Designing a minibinder against a Burkholderiales acyltransferase domain

A tyrosine on one of the target's helices is the landmark of this site, offering a ring to pack against and a hydroxyl for hydrogen bonding. It belongs to an acyltransferase domain-containing protein from Burkholderiales, and its partner here is a 69-residue minibinder. Every structure and outcome below comes from computation, and no binding has been measured.

Target sequence: MAPLRGQRGRAMRREPAHPLDAHRGSARRAFRARTGDGLRRTAEIGVTKRKIAFMFAGQGSQYYQMGRELYESNPTFRMNMEHMDRLVQAQLGTSVIAVLYGPNGKAEPFTDIRFTHPAIFMVEFALARTLIALGVEPDCTLGASLGTFAALTVAHCCPMEEALAAVVRQALAIERHGPPGGMIAVLAKPALYEASPYLQARSVIGGRNFASHFVLSAPHEHLADIEGFLFQAEVPFLRIPAPYPFHGPWIDPLRAALLEASAGTRPRLSGIPVYCCAQGGALEAIPDDYLWQVARKEVAFSRVIAAMEASCPVDYVDCSPSGTLSTFLKYLLPKQADSRAFSAMVPFGRATEWLASVVEQLQPNGRGEQNMRGEIT

Starting binder sequence: KEKEINKKTIFILIILFSNNDRFQNNRYIVAILIIDILFDLTDSGYSPDEELKEARKKLEEKFEKFLEE

Folding the sequences together gives this model.
């Protein structure tokens, strides 16, 4: 999500796009052609451009009516949503669109994993396809937890039909067999966990989002005790709205069911790199149990971002319904970083104008805050 | 290097909204909004009390827009 004062700032008209030029990467500013403008010497050195990374989040990002305005106004978004809904309806017996855009408003909790799992994938994939149709193409993708399915699919590592079918089968397996538990978002440094035998006895770190934010995973019987401990310590926390102990050992009883759920889905590396929070970096090999690892291993978001930042400046585009990853990323990036964070969708309405503004800033001839042109070097 | 999170303000806001029936069903979305709002406010020169007051106002405004959709 862009900083808030831009929340309503910009008229979201599409600039007349210009076709075609596509036409970066160095951390050193002395070599950028337009930086400092009076510096003719930078015009003589090749210009590097930012990579575009599409990011995909998991459970917690969802709400009823997410994407509704784009569904009604954008043919590409709508066509992708409807195609995927036909596949889900054939598999699940129920339309996800009918649930998502039905009578439940945003004030109602959206927690039924049979529908939240596929709805998240559908909105994220449709949003990515919409960005691509508008001329914003990813150079790489990043997946966190469930978002890994969309990241693989957008990167051409897996057909959409196979990924969506696996998402639905996974949701059904979890709903039927999932051990009770939960995940607690903790807004403190992990040193709190390392210094607290009480927390260590009852939970594990299941995710690391930024320096002052980690996630605990725990079985159901420990959740109230953990929350009481955090409350007494005056540590901000919130329960993540998925009542399963993902990313820790208490999900292990689901291993066989989740392997079976993904048996028909064999992701393969492609020409678009995928960054995986379960592996903590670029995906270089895909083991047979990879999709199980995604549900079981720590979500190492901060480590993945560090790896990407070590390579080149990046324009991160959060394709989640609520801007979750872009919000974490704002806290991870230094104030003066060359990299930028965008949310392609926000939960506050005006989705069409918002998306148009993001696209304008990310078009090949408009990358960056300045309509920075891709230059051939 | 990384921006410091204002834990005290966040803790207070979470508790205030946890006790508000209108927002109880959307606690995770509210938390994300709080974090995002505070990212913008921390460098704006507010005292801690002013920051809390302004963050609460912005959160209520954005959450009402969220619900109106």
């Amino acid at each position: 999500m862009a900083p808030l004062r831009g929340q309503r700032g910009r008229a979201m008209r599409r600039e007349p796009a210009h076709p075609l030029d596509a036409h970066r990467g160095s951390a050193r500013r002395a070599f950028r052609a337009r930086t400092g403008d009076g510096l003719r010497r930078t015009a003589e050195i090749g210009v590097t451009k930012r990579k575009i990374a599409f990011m995909f989040a998991g459970q917690g990002s969802q709400y009823y009516q997410m994407g509704r305005e784009l569904y009604e106004s954008n043919p590409t978004f709508r066509m992708n949503m409807e195609h995927m809904d036909r596949l889900v309806q054939a598999q699940l017996g129920t339309s996800v669109i009918a649930v998502l855009y039905g009578p439940n408003g945003k004030a109602e909790p959206f927690t039924d994993i049979r529908f939240t799992h596929p709805a998240i994938f559908m909105v994220e994939f449709a949003l990515a396809r919409t960005l691509i149709a508008l001329g914003v193409e990813p150079d790489c993708t990043l997946g966190a937890s469930l978002g890994t399915f969309a990241a693989l699919t957008v990167a051409h590592c897996c057909p959409m039909e196979e990924a969506l079918a696996a998402v639905v089968r996974q949701a059904l397996a979890i709903e039927r067999h999932g051990p009770p538990g939960g995940m607690i978002a903790v807004l403190a440094k992990p040193a709190l966990y390392e210094a607290s035998p009480y927390l260590q006895a009852r939970s594990v770190i299941g995710g690391r989002n930024f320096a002052s934010h980690f996630v605990l995973s725990a079985p159901h019987e420990h959740l109230a005790d953990i929350e009481g401990f955090l409350f007494q310590a005056e540590v901000p926390f919130l329960r993540i709205p998925a009542p399963y102990p993902f990313h820790g050992p208490w999900i292990d009883p689901l291993r066989a069911a989740l392997l079976e759920a993904s048996a028909g889905t064999r992701p393969r590396l492609s020409g678009i790199p995928v960054y995986c929070c379960a592996q903590g970096g670029a995906l270089e090999a895909i083991p047979d149990d990879y999709l199980w690892q995604v549900a079981r291993k720590e979500v190492a978001f901060s480590r993945v971002i560090a790896a990407m930042e070590a390579s080149c400046p990046v324009d991160y585009v959060d394709c989640s319904p609520s801007g979750t990853l872009s919000t974490f990323l704002k806290y991870l990036l230094p104030k003066q970083a060359d990299s930028r964070a965008f949310s392609a969708m926000v939960p506050f309405g005006r989705a069409t104008e918002w998306l148009a503004s993001v696209v304008e800033q990310l078009q090949p001839n408009g990358r960056g805050e300045q309509n920075m042109r891709g230059e051939i070097t | 290097k990384e921006k410091e999170i204002n834990k005290k303000t966040i803790f207070i806001l979470i508790i205030l909204f946890s006790n508000n029936d209108r927002f109880q069903n959307n606690r995770y979305i509210v938390a994300i909004l709080i974090i995002d709002i505070l990212f913008d406010l921390t460098d704006s020169g507010y005292s801690p009390d002013e920051e809390l007051k302004e963050a609460r106002k912005k959160l209520e405004e954005k959450f009402e827009k969220f619900l109106e959709e």

The landmark is the target's Tyr331, which hydrogen-bonds to the binder's backbone at Ile35 and Phe39. The binder's first and third helices cover a nonpolar surface that includes target Leu187, Pro236 and Leu238, while its fourth helix lies by target Lys106 and Phe348. Mutations always refer to the binder, and each variant is compared with the parent sequence, meaning the best design so far.

The first variant combines K3E and E69L, and it ranks about the same. Binder Lys3 rests against target Tyr331, whereas glutamate only grazes that ring and Lys335. At the binder's other end, Leu69 trades a salt bridge with target Lys106 for contact with Gly349. Neither original contact seems essential, and the parent sequence stays.

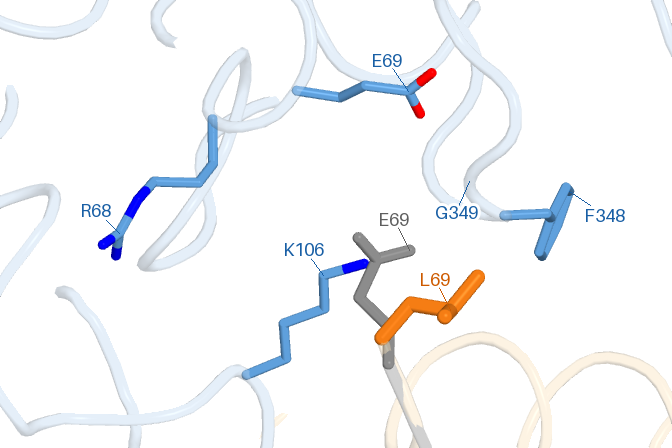
E69L near target Lys106, Phe348 and Gly349, with the old side chain in gray, the new one in orange and target residues in blue. In every panel, a dashed line is a polar contact in that particular model; the text goes by what most predictions agree on, which may be fewer bonds.

With I10K and K62Y, the design ranks worse. In the parent sequence, Ile10 sits against target Leu187 and Pro236, and Lys62 against Phe348. The variant cannot be placed reliably, so its contacts are unknown. A charge on the nonpolar patch is a plausible cause, though the tyrosine may also contribute. Both mutations are dropped.

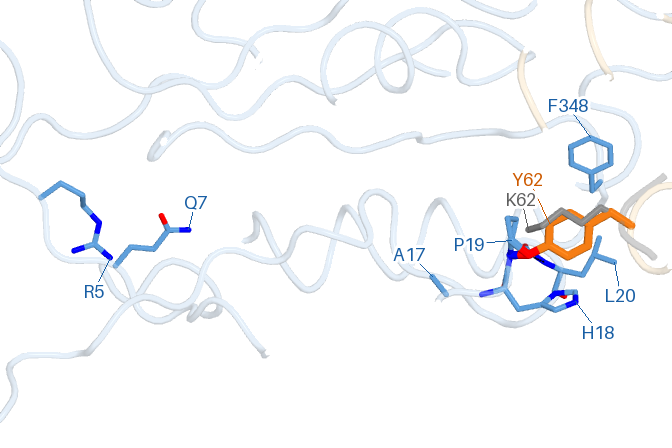
K62Y with target Phe348 and residues near the target's N-terminus, including Arg5, Gln7 and His18.

N26Q comes next, and the modelled interface improves. Asn26, in a binder loop, hydrogen-bonds to the backbone of target Lys106. Glutamine keeps that bond and also reaches the backbone of Glu108, probably because it carries the same amide on a longer side chain. The binder shifts, and its Tyr28 gains contact with target Thr324. This variant becomes the parent sequence.

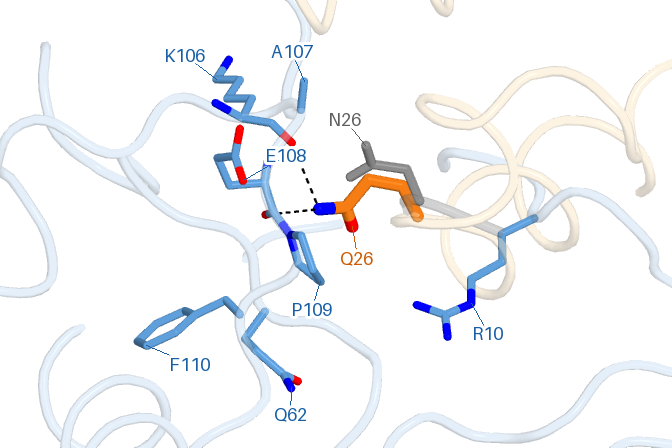
N26Q beside the target loop containing Lys106, Ala107, Glu108 and Pro109.

Pairing N25T with L33F weakens the modelled interaction. Thr25 keeps the asparagine's contact with target Pro109 and adds a hydrogen bond to the backbone of Ala107. Phe33, on the third helix, touches target Pro347 as well as Phe348. However, the binder moves, separating its Ile5 from target Leu187 and its Tyr28 from Thr324. Those losses may outweigh the local gains, and neither mutation is kept.

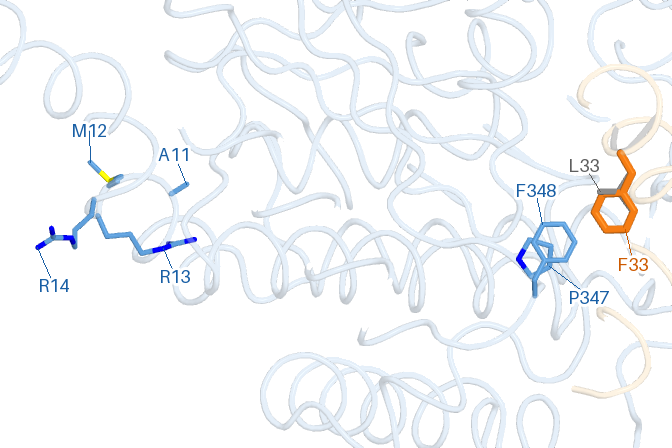
L33F with target Pro347, Phe348 and the stretch from Ala11 to Arg14.

The variant with I5L and L33I ranks better. In the parent sequence, loop residue Ile5 touches target Leu187, Phe210 and Ser212. Leucine holds these and, as the binder resettles, restores a contact with Tyr331 seen in the starting design. Ile33 meets target Phe348 just as leucine does. Leucine's branch lies farther from the backbone and may suit the patch at position 5, but the two effects cannot be separated. Both mutations carry forward.

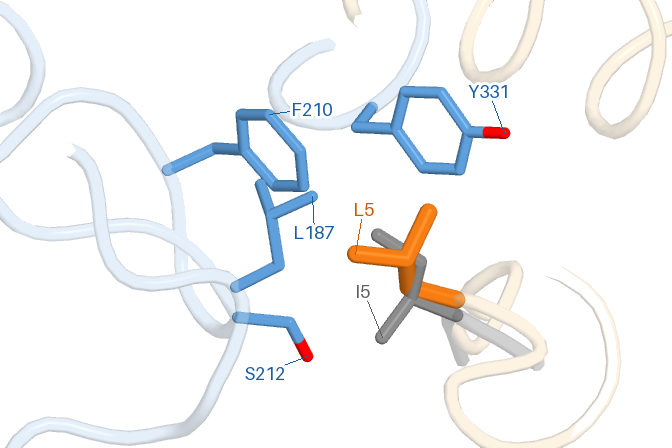
I5L among target Leu187, Phe210, Ser212 and Tyr331.

When F66L and L67I are introduced on the fourth helix, the modelled interface deteriorates sharply. Phe66 spans target Tyr63, Lys106, Pro347 and Phe348, and its backbone hydrogen-bonds to Lys106. The smaller leucine retains only the packing with Lys106 and Pro347. Ile67 makes no lasting contact, where leucine lies against target Lys106 and Ala107. Shape evidently matters even among nonpolar side chains, and the parent sequence is retained.

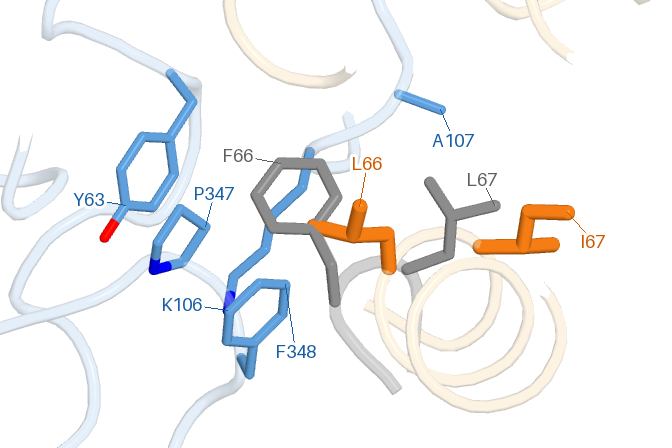
F66L and L67I with target Tyr63, Lys106, Ala107, Pro347 and Phe348.

D43F on its own ranks worse. Asp43, in a binder loop, forms a salt bridge with target Lys335, and phenylalanine hardly reaches that lysine. The likely cost is giving up a charge pair for a ring with little to lie against. Aspartate stays.

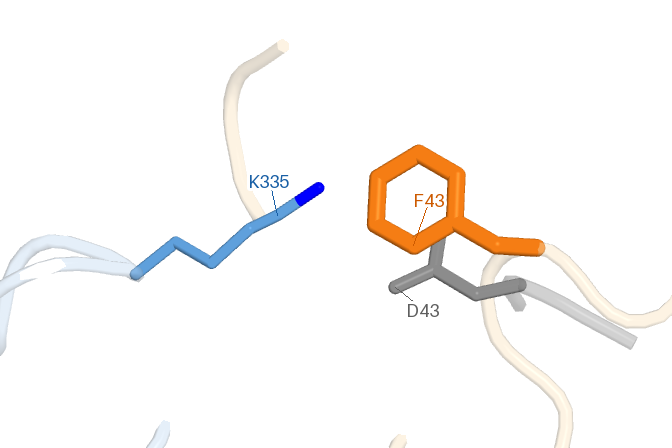
D43F beside target Lys335.

Under L5I and Q26D, the modelled interaction becomes much weaker. No dependable placement emerges, so we can reason only from the parent sequence, where Leu5 lies by target Tyr331 and Gln26 bonds to the backbone of Lys106 and Glu108. Earlier designs accommodate Ile5, which makes aspartate the likelier culprit. It is shorter than glutamine, cannot donate a side-chain hydrogen bond, and would bring negative charge near target Glu108. The pair is discarded.

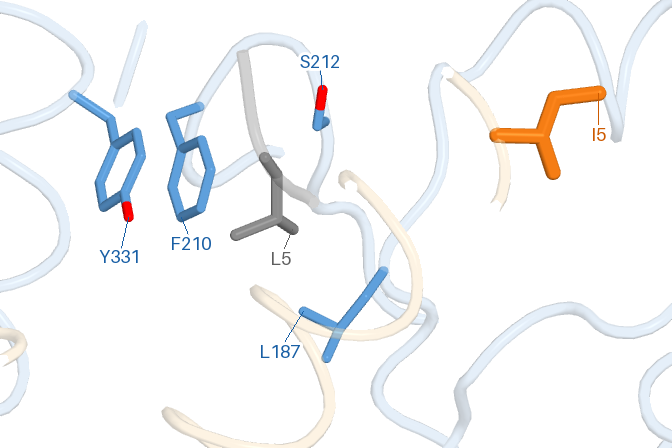
L5I, with the variant overlaid on the parent sequence's pose, among target Leu187, Phe210, Ser212 and Tyr331.

The combination of F66H and L67F ranks far worse. His66 touches target Phe348 and hydrogen-bonds to its backbone, but gives up the phenylalanine's contacts with Tyr63, Lys106 and Pro347. Phe67 keeps target Lys106 and loses Ala107. Farther away, binder Ile10 and Ile35 both leave target Leu187. Scattered new contacts apparently cannot replace this nonpolar packing, and the parent sequence stands.

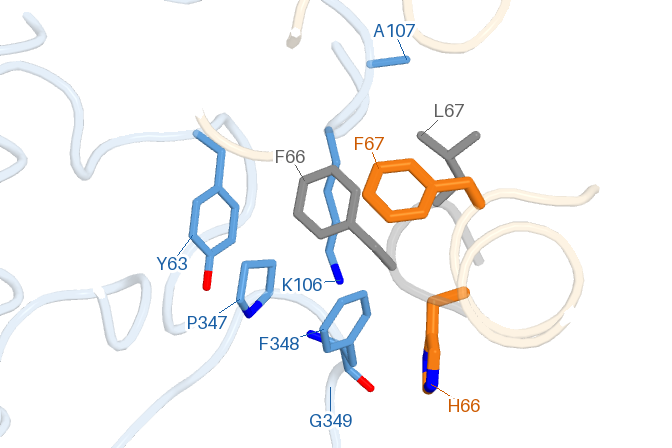
F66H and L67F with target Tyr63, Lys106, Ala107, Pro347 and Phe348.

L67P changes just one residue, and the modelled interface deteriorates greatly. Proline still touches target Lys106 but no longer Ala107. Neighbouring Phe66 loses target Tyr63 and its backbone bond to Lys106, and binder Ile10 loses Leu187. Proline lacks the amide hydrogen used in helical bonding, so it may distort the helix end as well as removing leucine's reach. Leu67 is kept.

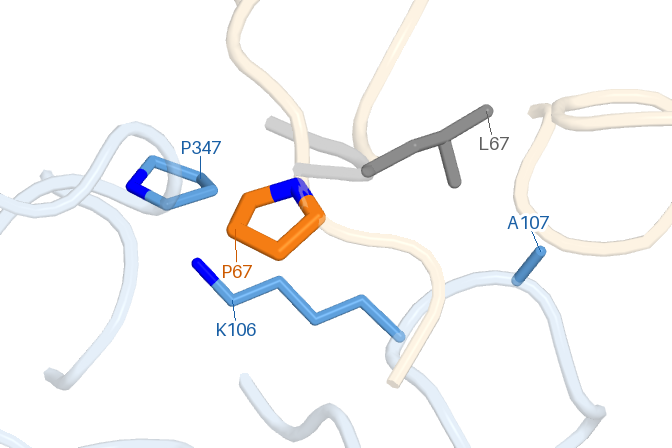
L67P near target Lys106, Ala107 and Pro347.

For F11M with I33A, the modelled interaction is essentially unchanged. Met11, on the first helix, keeps the ring's contacts with target Glu234, Val235 and Pro236 but misses Phe231. Ala33 still reaches target Phe348. Elsewhere, binder Glu2 gains a salt bridge with target Lys189, while Phe66 loses Tyr63 and its backbone bond to Lys106. Gains and losses may cancel, and these Phe66 losses alone seem insufficient to explain the proline result. The parent sequence remains.

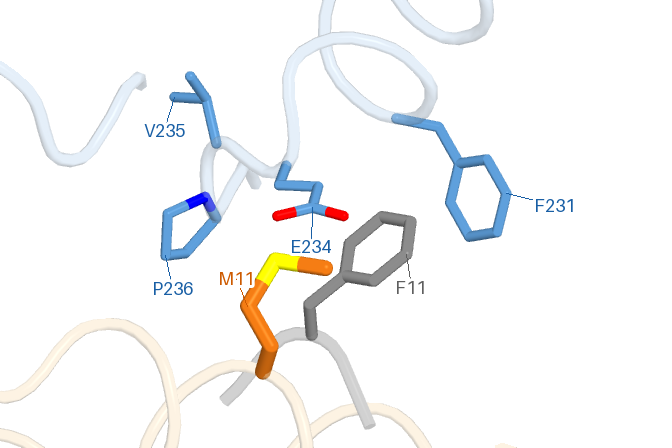
F11M against target Phe231, Glu234, Val235 and Pro236.

With E69M, the ranking hardly moves. In the current parent sequence, the terminal Glu69 touches target Gly349 and no longer forms its original salt bridge. Methionine touches target Gln65 instead, and binder Glu4 picks up a salt bridge with Lys189. As the earlier leucine also suggests, this position seems to matter little. The mutation is not adopted.

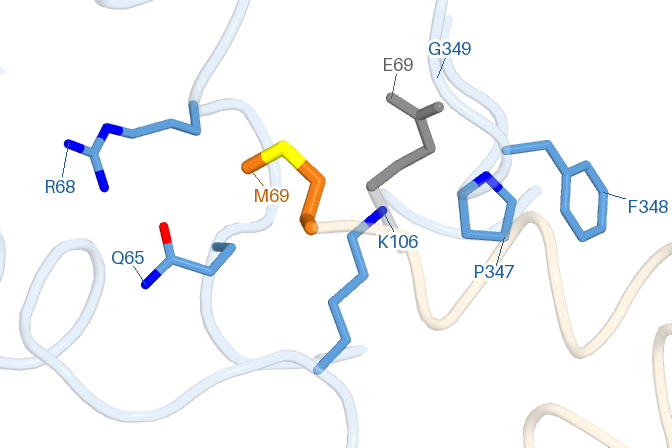
E69M with target Gln65, Lys106, Phe348 and Gly349.

Y28R together with I29L ranks much worse. On the parent sequence's third helix, Tyr28 fits against target Gly60, Ile240 and Pro241, and Ile29 against Tyr63. The variant has no trustworthy pose. Replacing a flat ring with a flexible, charged chain in these largely nonpolar surroundings is the more obvious suspect, but the leucine is not tested separately. Neither is carried forward.

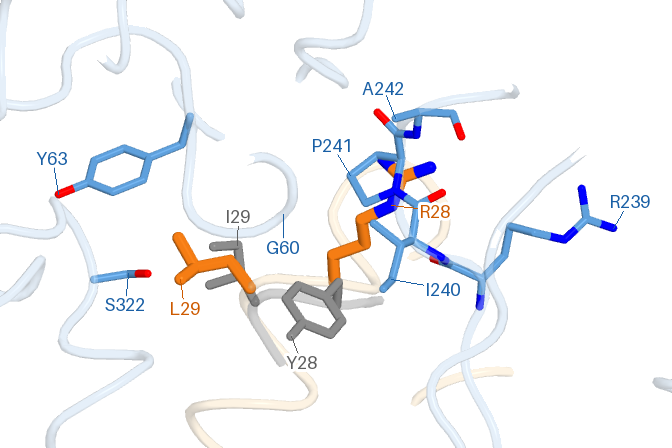
Y28R and I29L, with the variant overlaid on the parent sequence's pose, near target Gly60, Tyr63, Ile240 and Pro241.

With L13I and A31M, the modelled interaction gets stronger. Position 13 has no persistent target contact with either side chain. Ala31, on the third helix, touches only target Leu238, whereas methionine also extends to Ala185 and Leu187. Binder Ile35 gains target Phe210 and Phe328 as well. Methionine probably fills nonpolar space that alanine leaves empty, although an indirect effect of Ile13 cannot be excluded. Both mutations are kept.

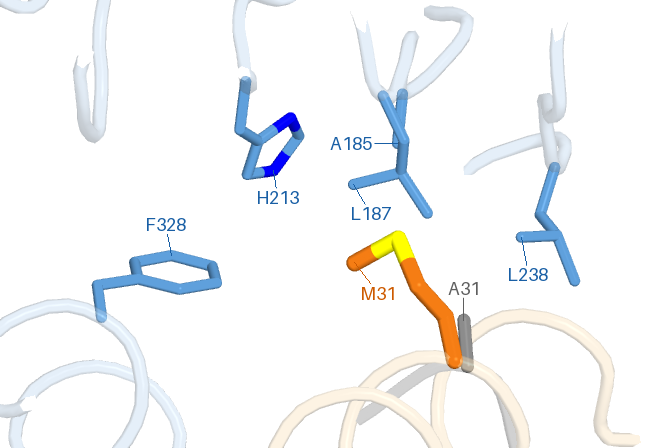
A31M among target Ala185, Leu187, His213, Leu238 and Phe328.

This variant is the best overall. It carries I5L, L13I, N26Q, A31M and L33I, ranks far better than the starting design, and has a confidently predicted interface.

Final binder sequence: KEKELNKKTIFIIIILFSNNDRFQNQRYIVMIIIIDILFDLTDSGYSPDEELKEARKKLEEKFEKFLEE

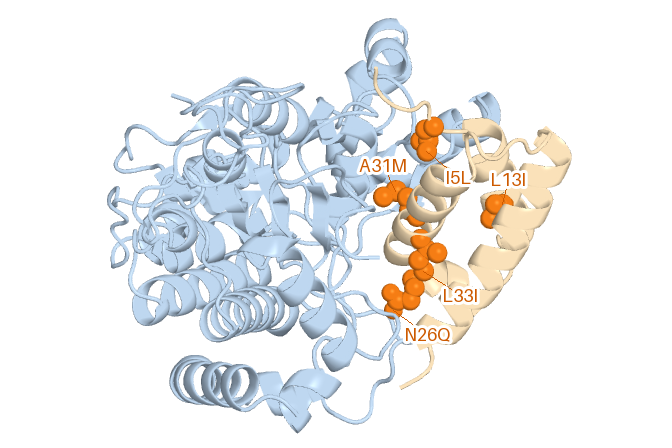
The whole final complex, with the target in pale blue, the binder in pale orange and side chains that differ from the start as orange spheres.

The predictions favor a binder that covers the target's nonpolar surface from Leu187 and Leu238 across to Phe328 and Tyr331. That means leucine at binder position 5, aliphatic side chains at 10, 32 and 35, and a long, flexible nonpolar one at 31. They also favor an aromatic ring at 28 by target Pro241, and Phe66 with Leu67 against the target loops bearing Lys106 and Phe348. Several of these preferences rest on paired mutations or on contacts alone.

Among polar residues, the models favor glutamine at binder position 26 to reach the target's backbone, the clearest isolated gain. Binder Asp36 pairs with target Lys330, and aspartate is preferred to phenylalanine at 43, although its salt bridge is not seen in the final model. Positions 3 and 69 look permissive, and 11 and 33 appear to accept smaller nonpolar residues. The changes to avoid are proline at 67 and, with less certainty about individual causes, charges at 10, 26 or 28, a bulky ring at 33, and smaller or more polar replacements for Phe66.